# Variants of a minibinder against biphenyl 2,3-dioxygenase

The target is biphenyl 2,3-dioxygenase from Gammaproteobacteria.

Target sequence: MDITITTNPSEQDVKDIRDGVIQHNLSKLGEVFFTDFACFTYYADGTKSGGLTGEILGQWLSIKFLWVDSESKGQGIGSKLLRQAELFALEHNCHSSLLDTFSFQARPFYERHGYQVEMTLRQHPIPTSERYFMTKTLSS

Starting binder sequence: SARRALLLEAAEDLEEAAAASGDGTLSESEVQEFLRYVRVAQKYKDPELAAEIERRLTPLVDQ

Backbone model:
């Protein structure tokens, strides 16, 4: 049996592996709700001033990216985007939210919004930084 | 609870938006957000929160 590494896998080959995992997961979990979603803010000229991307899997929200343009920081845009995502999650029966952030990013911002660190990866992605995985209970 | 705090903060944002408007009222889209917050409170069986949101925001709806 020969096993070779490729650093340039085709999209179809990667999809074949992902689908195999998804098929197994569905056989164990049955039907589970999933959706991607996003929300955005804009400058007057229609260019984006910020945005959030996330997903719902079952009863969990995951925040994937939250970005606010440097020219629009200090106006509460990040808080409004996060609140909208959490409201959307509550509308879809989520009880909890998950995100991760690096030590050089916005841990204090998420802590102010009720997130707590559950796990820390040290020396990630480089020796001088850390990665925090944080959760918040949305509905008790 | 985190849900109650989130909905009350969202309601406060609408109060601030109305206060910053020229006539002190919510826009049509802001009224839809107000109704959304009430529906979420009702969905989670919190009639006291729904009533509080209505008490704070109903006076800000034009007519």
């Amino acid at each position: 049996m020969d096993i070779t590494i490729t650093t340039n896998p085709s999209e179809q080959d990667v999809k074949d592996i992902r689908d195999g995992v998804i098929q197994h997961n569905l056989s164990k979990l049955g039907e589970v709700f999933f959706t991607d979603f996003a929300c955005f803010t804009y400058y007057a000229d229609g260019t984006k001033s910020g945005g959030l991307t996330g997903e719902i899997l079952g009863q969990w929200l995951s925040i994937k990216f939250l970005w606010v343009d440097s020219e629009s920081k200090g106006q509460g845009i990040g808080s409004k985007l996060l609140r909208q995502a959490e409201l959307f999650a509550l509308e879809h029966n989520c009880h909890s939210s998950l995100l991760d952030t690096f030590s050089f990013q916005a841990r204090p911002f998420y802590e102010r919004h009720g997130y707590q660190v559950e796990m820390t990866l040290r020396q990630h992605p480089i020796p001088t930084s850390e990665r925090y995985f944080m959760t918040k209970t949305l509905s008790s | 609870s985190a849900r109650r705090a989130l909905l009350l903060e969202a309601a406060e944002d609408l109060e601030e938006a109305a206060a910053a408007s020229g006539d002190g009222t919510l826009s049509e889209s802001e009224v839809q957000e107000f109704l959304r917050y009430v529906r979420v409170a009702q969905k989670y069986k919190d009639p006291e929160l729904a009533a509080e949101i209505e008490r704070r925001l109903t006076p800000l709806v034009d007519q």

Every structure described here, and every gain, loss or neutral effect, is a computational estimate rather than a measurement.

## Round 1: alanine 2 to proline, glutamate 33 to aspartate

This pair can be regarded as a predicted upgrade to binding, and is carried forward. On the binder's first helix, Ala2 grazes target Lys136, Thr137 and Leu138, whereas proline reaches only the last two. On its second helix, Asp33 loses glutamate's hydrogen bond to target Gln84, and Tyr44 leaves target Ser139. These losses do not explain the gain.

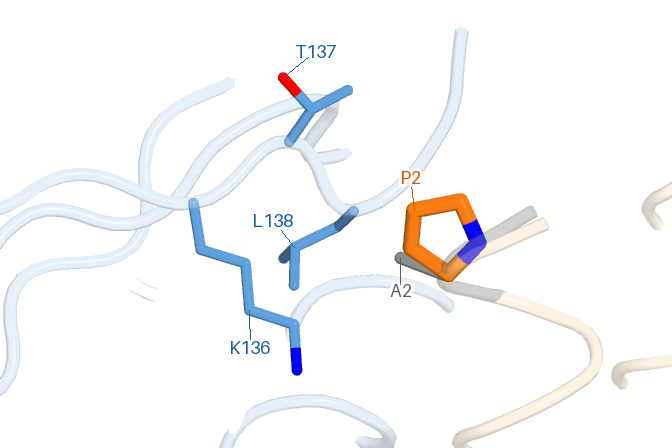
Alanine 2 to proline beside target Lys136, Thr137 and Leu138, with the old side chain gray, the new orange and the target blue. Dashes in these pictures mark polar contacts in a single prediction; the discussion ignores those that don't recur across predictions.

## Round 2: glutamate 9 to tryptophan, aspartate 13 to tryptophan, valine 40 to lysine, tyrosine 44 to phenylalanine

Predicted affinity declines steeply from the best design so far. The variant cannot be placed reliably, so only its former contacts offer clues. Binder Glu9 and Asp13 both form salt bridges with target Arg83, which tryptophan cannot do. Lysine brings charge where Val40 rests against target Leu90 and Glu91, and phenylalanine lacks the hydroxyl for Tyr44's hydrogen bond to the Leu90 backbone.

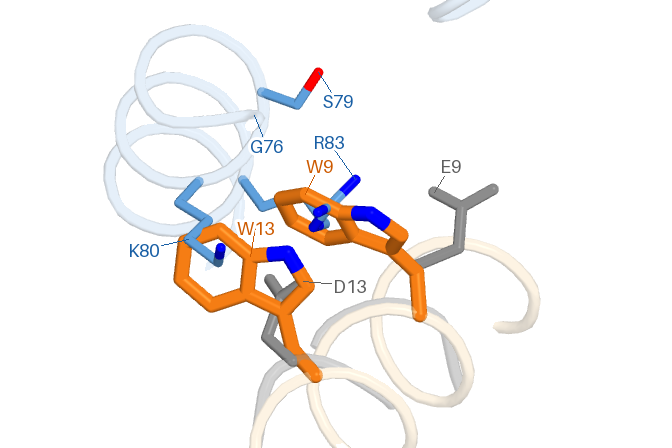
Glutamate 9 and aspartate 13 to tryptophan, overlaid on the earlier pose near target Lys80 and Arg83.

## Round 3: glutamate 9 to alanine, aspartate 13 to histidine, arginine 36 to glutamine, tyrosine 44 to valine

Relative to the best design so far, these edits make the modelled interaction far weaker. No dependable complex emerges. The binder gives up both acids facing target Arg83, along with the Arg36 salt bridge to target Glu91. Lost charge pairing on both helices is a plausible cause, although shortening binder Tyr44 may contribute.

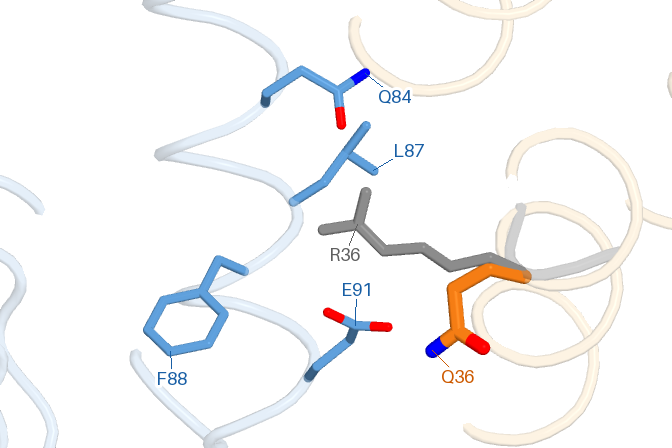
Arginine 36 to glutamine, overlaid on the earlier pose near target Gln84 and Glu91.

## Round 4: leucine 6 to serine, glutamate 9 to leucine

The pair amounts to a large downgrade in predicted binding, with the binder's position left uncertain. Binder Leu6 lies against target Arg83, Glu86 and Leu87, a surface that small, polar serine probably covers poorly. The new leucine at position 9 cannot replace the salt bridge to Arg83.

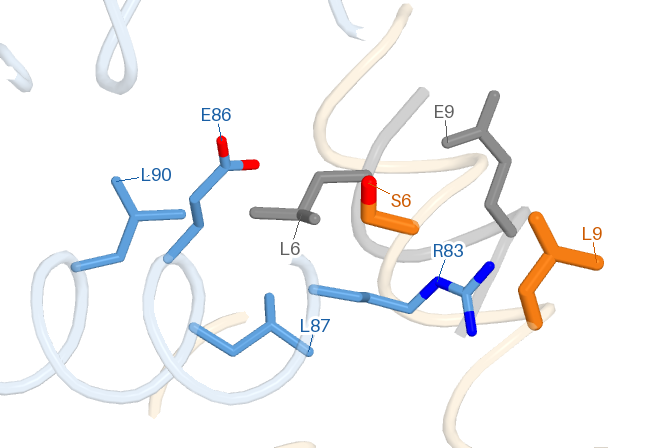
Leucine 6 to serine and glutamate 9 to leucine, with target Arg83, Glu86 and Leu87.

## Round 5: valine 40 to isoleucine, aspartate 62 to proline

Computed affinity improves on the best design so far, and both edits are kept. Binder Ile40 retains valine's contacts with target Leu90 and Glu91 and, being one carbon larger, also reaches Leu87. Binder position 62, in a loop, makes no lasting contact before or after. Fuller hydrophobic packing is the likelier explanation, although neither edit is tested alone.

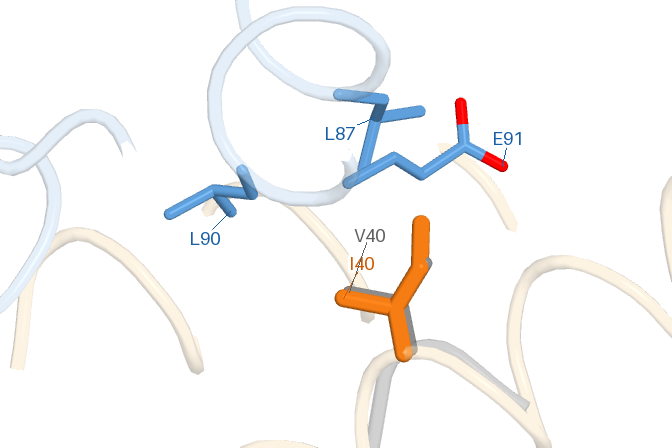
Valine 40 to isoleucine, with target Leu87, Leu90 and Glu91.

## Round 6: glutamate 9 to aspartate, arginine 36 to glutamate

Against the best design so far, this pair makes the predicted interaction much weaker. Binder Asp9 still touches target Arg83 but loses the salt bridge, presumably for lack of reach. Binder Arg36 hydrogen-bonds to target Gln84 and pairs with Glu91; glutamate loses both interactions and sets a negative charge beside Glu91, where repulsion is likely.

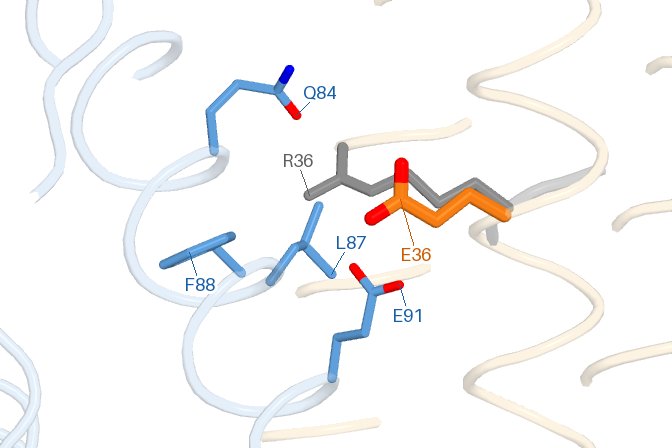
Arginine 36 to glutamate, with target Gln84 and Glu91.

## Round 7: proline 2 to asparagine, arginine 3 to tryptophan, arginine 36 to methionine, tyrosine 44 to leucine

This set represents a severe downgrade to expected binding. Binder Trp3 extends arginine's contact with target Leu90 to Glu86, Leu87 and Leu138, while Asn2 and Leu44 make no stable contact. Met36 lies against target Phe88 and Glu91, and the salt bridge to Glu91 passes to binder Arg39. Binder Leu6 and Glu9 also lose packing, suggesting that the new contacts displace more useful ones.

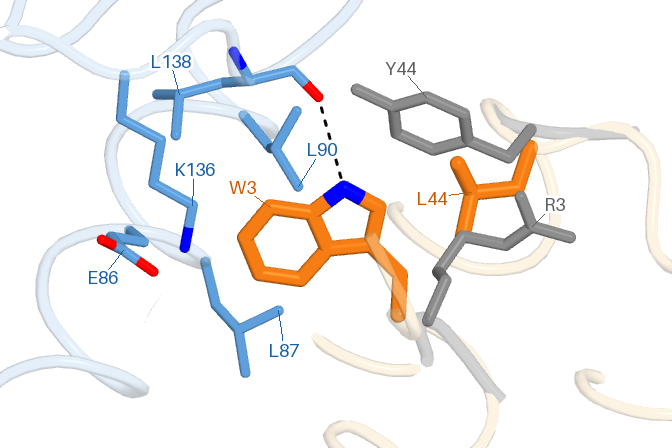
Arginine 3 to tryptophan and tyrosine 44 to leucine near target Leu90 and Leu138, with the old binder overlaid on the new pose.

## Round 8: leucine 7 to valine, aspartate 13 to asparagine, tyrosine 37 to phenylalanine, isoleucine 40 to glycine

Predicted affinity falls far below that of the best design so far, and no convincing arrangement is found. Binder Leu7, Tyr37 and Ile40 all meet target Leu87, so valine and glycine probably leave it less covered. Phe37 cannot supply tyrosine's hydrogen bond to target Gln84, and Asn13 lacks the charge that pairs with target Arg83.

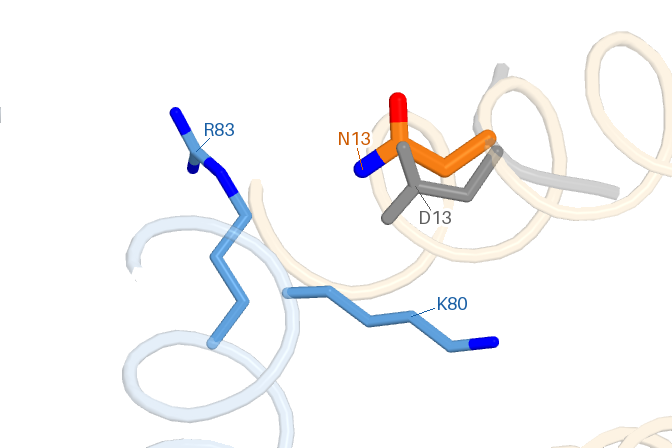
Aspartate 13 to asparagine, with target Lys80 and Arg83.

## Round 9: leucine 6 to isoleucine, glutamate 16 to glycine

Relative to the best design so far, the modelled interaction is about as strong, and the edits are not retained. Binder Ile6 keeps target Glu86 and Leu87 but exchanges Arg83 for Leu90. Meanwhile binder Ala10 picks up Arg83 and Ile40 releases Leu90, so the shifts may cancel. Gly16 gives up only a faint contact with target Lys80.

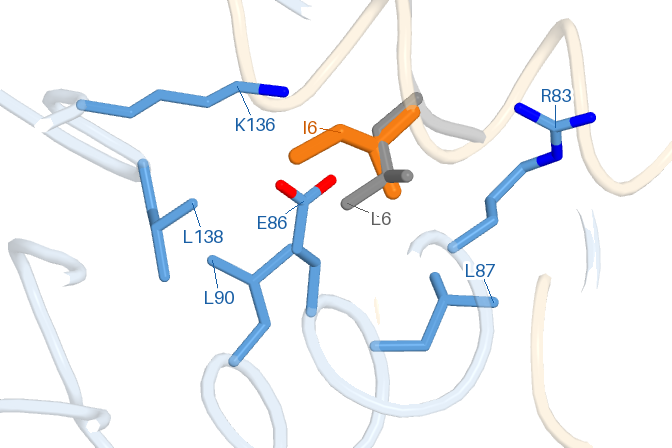
Leucine 6 to isoleucine, with target Arg83, Glu86, Leu87 and Leu90.

## Round 10: isoleucine 40 to histidine, lysine 43 to threonine

These edits count as a major downgrade to predicted binding, and the docking becomes uncertain. The more polar histidine may fit poorly where binder Ile40 meets target Leu87, Leu90 and Glu91. Threonine is probably too short to imitate binder Lys43, which lies along Glu91 and hydrogen-bonds to target Asn93.

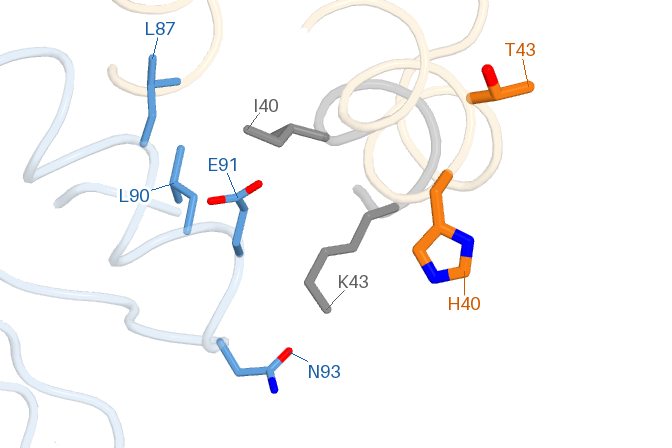
Isoleucine 40 to histidine and lysine 43 to threonine, overlaid on the earlier pose near target Leu90, Glu91 and Asn93.

## Round 11: threonine 25 to lysine, glutamate 30 to aspartate, leucine 35 to arginine, proline 62 to alanine

Computed affinity shows no real departure from the best design so far, which stays in place. Binder positions 25 and 62 lie in loops, and 30 and 35 on the second helix. None engages the target steadily in either form, which probably explains the tolerance.

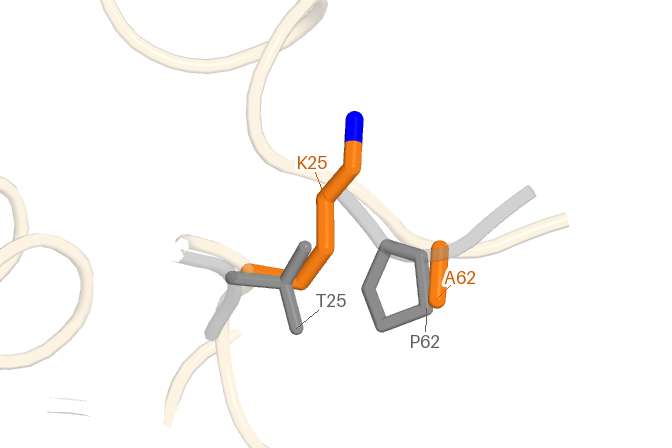
Threonine 25 to lysine and proline 62 to alanine, with no target residue near enough to draw.

## Round 12: leucine 6 to glycine, tyrosine 44 to isoleucine

Compared with the best design so far, this pair makes the predicted interaction far weaker, without a trustworthy pose. Glycine removes the binder side chain that covers target Arg83, Glu86 and Leu87, and may loosen the first helix. Ile44 remains hydrophobic but has no hydroxyl to offer the backbone of target Leu90.

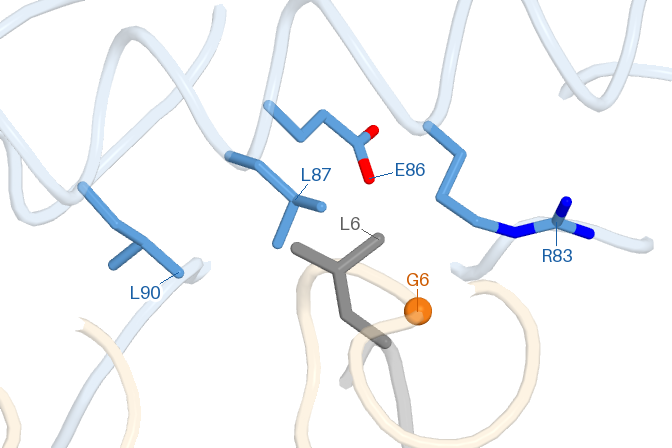
Leucine 6 to glycine, with target Arg83, Glu86 and Leu87.

## Round 13: leucine 6 to asparagine, leucine 7 to methionine, glutamate 9 to phenylalanine, arginine 36 to alanine

The combination reads as a large downgrade to modelled binding, and the binder has no settled placement. Binder Leu6 and Leu7, both against target Leu87, are replaced, while Phe9 and Ala36 cannot form the salt bridges to target Arg83 and Glu91. The effects of packing and charge cannot be separated here.

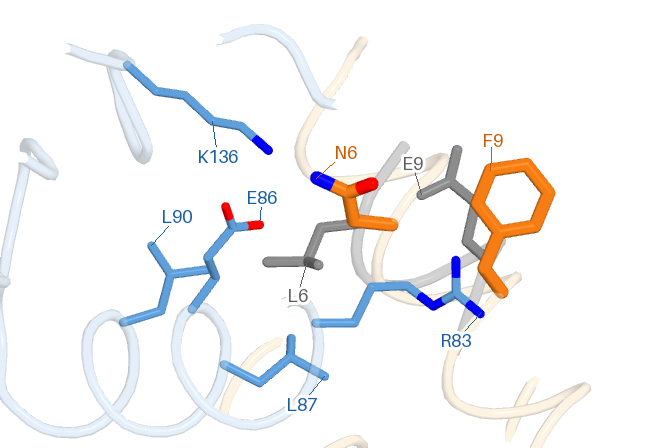
Leucine 6 to asparagine and glutamate 9 to phenylalanine, with target Arg83, Glu86 and Leu87.

## Round 14: glutamate 16 to aspartate, tyrosine 37 to histidine

Expected affinity declines from the best design so far. Binder His37 still rests on target Leu87 but loses tyrosine's hydrogen bond to Gln84, and Asp16 no longer brushes target Lys80. Because glycine at position 16 is tolerated in round 9, the missing hydrogen bond is the more plausible cause.

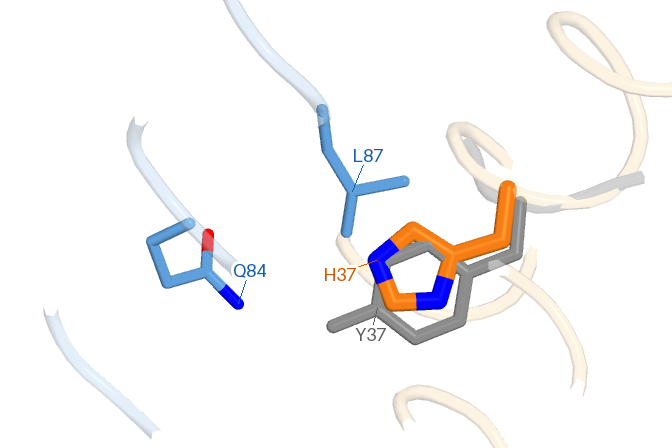
Tyrosine 37 to histidine, with target Gln84 and Leu87.

## Round 15: leucine 6 to proline, glutamate 9 to aspartate, alanine 10 to threonine, aspartate 13 to glutamate

Relative to the best design so far, these edits make the computed interaction much weaker and leave its geometry unresolved. Proline at binder position 6 probably disturbs the helix as well as leucine's packing. Thr10 adds bulk near target Arg83 and Leu87, and both acids facing Arg83 keep their charge but change their reach.

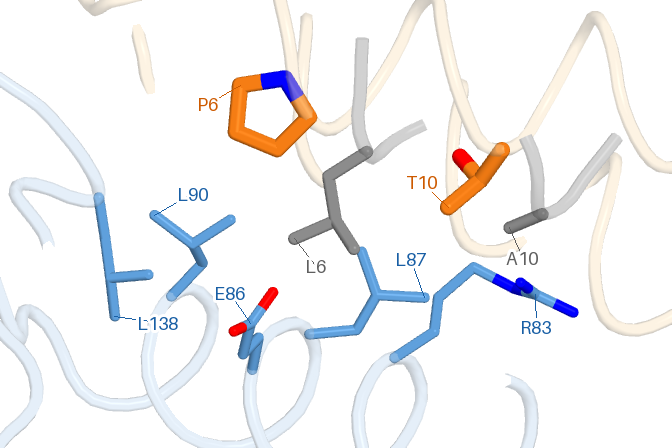
Leucine 6 to proline and alanine 10 to threonine, with target Arg83, Glu86 and Leu87.

## Round 16: alanine 10 to lysine, aspartate 13 to glutamate

This pair constitutes a sharp downgrade to predicted binding. Where binder Ala10 only skims the target, lysine hydrogen-bonds to target Gln84 and lies against Leu87. It appears to displace its neighbours: binder Arg36 and Tyr37 lose their bonds to Gln84, and Leu7 loses Leu87. Glu13 also forfeits the salt bridge to target Arg83. New hydrogen bonds from binder Ser1 and Arg3 to the target's tail evidently do not compensate.

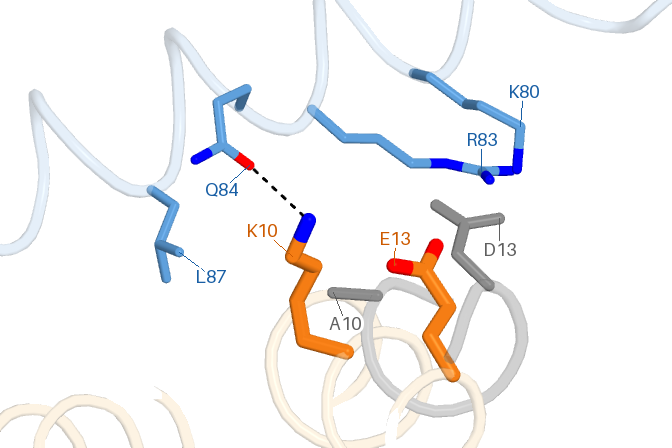
Alanine 10 to lysine and aspartate 13 to glutamate, with target Lys80, Arg83, Gln84 and Leu87.

## Round 17: alanine 5 to lysine, threonine 25 to lysine, aspartate 33 to histidine, leucine 49 to valine

Predicted affinity improves over the best design so far, and all four edits are carried forward. Binder Lys5 and His33 gain glancing contacts with target Arg112 and Gln84 respectively, while positions 25 and 49 stay off the interface. Binder Arg3 leaves target Leu90 for Ser139, bonding to its backbone, and binder Ser1 bonds to the backbone of target Ser140. These bonds may help, but they also appear in round 16, so the cause remains uncertain.

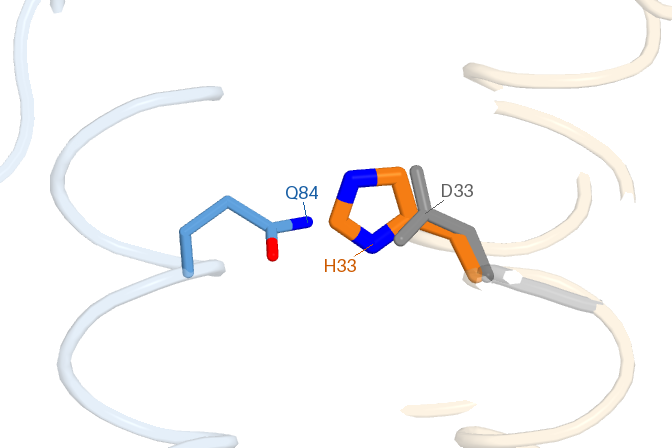
Aspartate 33 to histidine, with target Gln84.

## Round 18: proline 2 to leucine, leucine 7 to tyrosine, isoleucine 40 to lysine, tyrosine 44 to glutamine

Set against the best design so far, these edits make the modelled interaction far weaker, with no credible pose. Binder Leu7, Ile40 and Tyr44 together cover target Leu87 and Leu90. A bulkier ring, a charge and a polar amide probably suit this hydrophobic patch poorly. Binder Pro2 has only light contacts to lose.

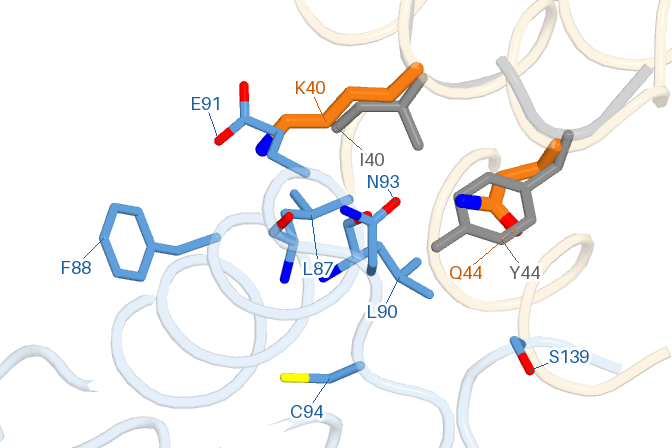
Isoleucine 40 to lysine and tyrosine 44 to glutamine, overlaid on the earlier pose near target Leu87, Leu90 and Glu91.

## Round 19: aspartate 13 to proline, glutamate 16 to lysine

The pair can be seen as a large downgrade to expected binding, and the complex is poorly defined. Proline removes binder Asp13's salt bridge to target Arg83 and may kink the helix. Lys16 puts a positive charge where glutamate grazes target Lys80, possibly adding repulsion.

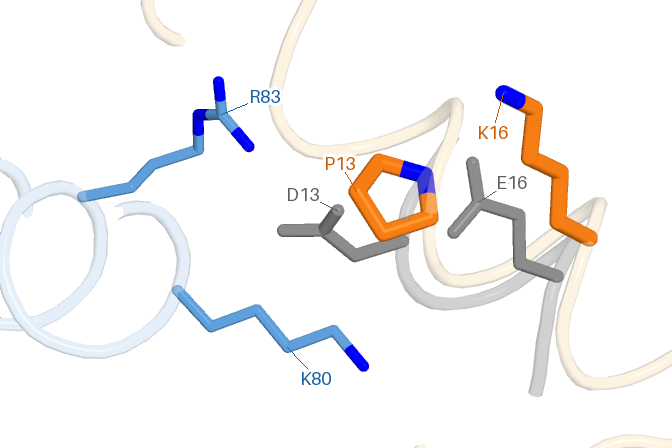
Aspartate 13 to proline and glutamate 16 to lysine, with target Lys80 and Arg83.

## The retained edits and what the target favors

The best design overall comes from round 17 and is predicted to bind far better than the start, with a confidently modelled interface. It differs from the start in carrying Pro2, Lys5, Lys25, His33, Ile40, Val49 and Pro62.

Final binder sequence: SPRRKLLLEAAEDLEEAAAASGDGKLSESEVQHFLRYVRIAQKYKDPEVAAEIERRLTPLVPQ

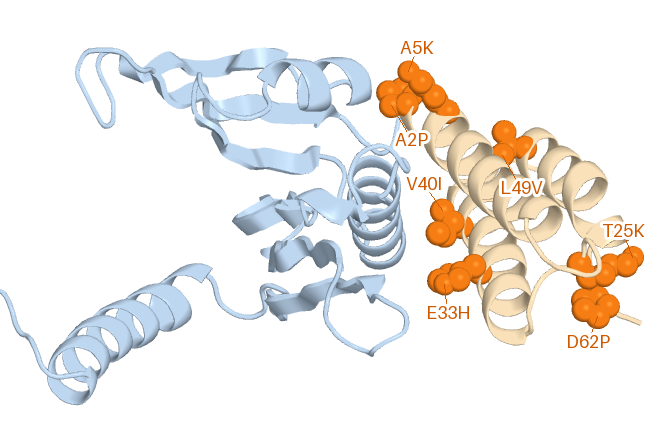
The final complex, with the target pale blue, the binder pale orange and side chains that differ from the start as orange spheres.

Because the edits come in groups, preferences at single positions are inferences. The predictions favor a hydrophobic centre over target Leu87 and Leu90, built from leucine or isoleucine at binder position 6, leucine at 7 and isoleucine at 40. Binder Tyr37 and Tyr44 add both packing and hydrogen bonds, to target Gln84 and the Leu90 backbone respectively.

Around this centre they favor complementary charges of suitable length: binder Glu9 and Asp13 for target Arg83, Arg36 for target Glu91 and Gln84, and Lys43 for target Glu91 and Asn93. Binder Ser1 and Arg3 bond to the backbone of the target's tail, while positions away from the interface tolerate variety. The predictions disfavor bulk at binder position 10, small or polar residues at 6 and 40, proline at 6 or 13, an acid facing target Glu91, and new contacts that come at the expense of the salt bridges and central packing.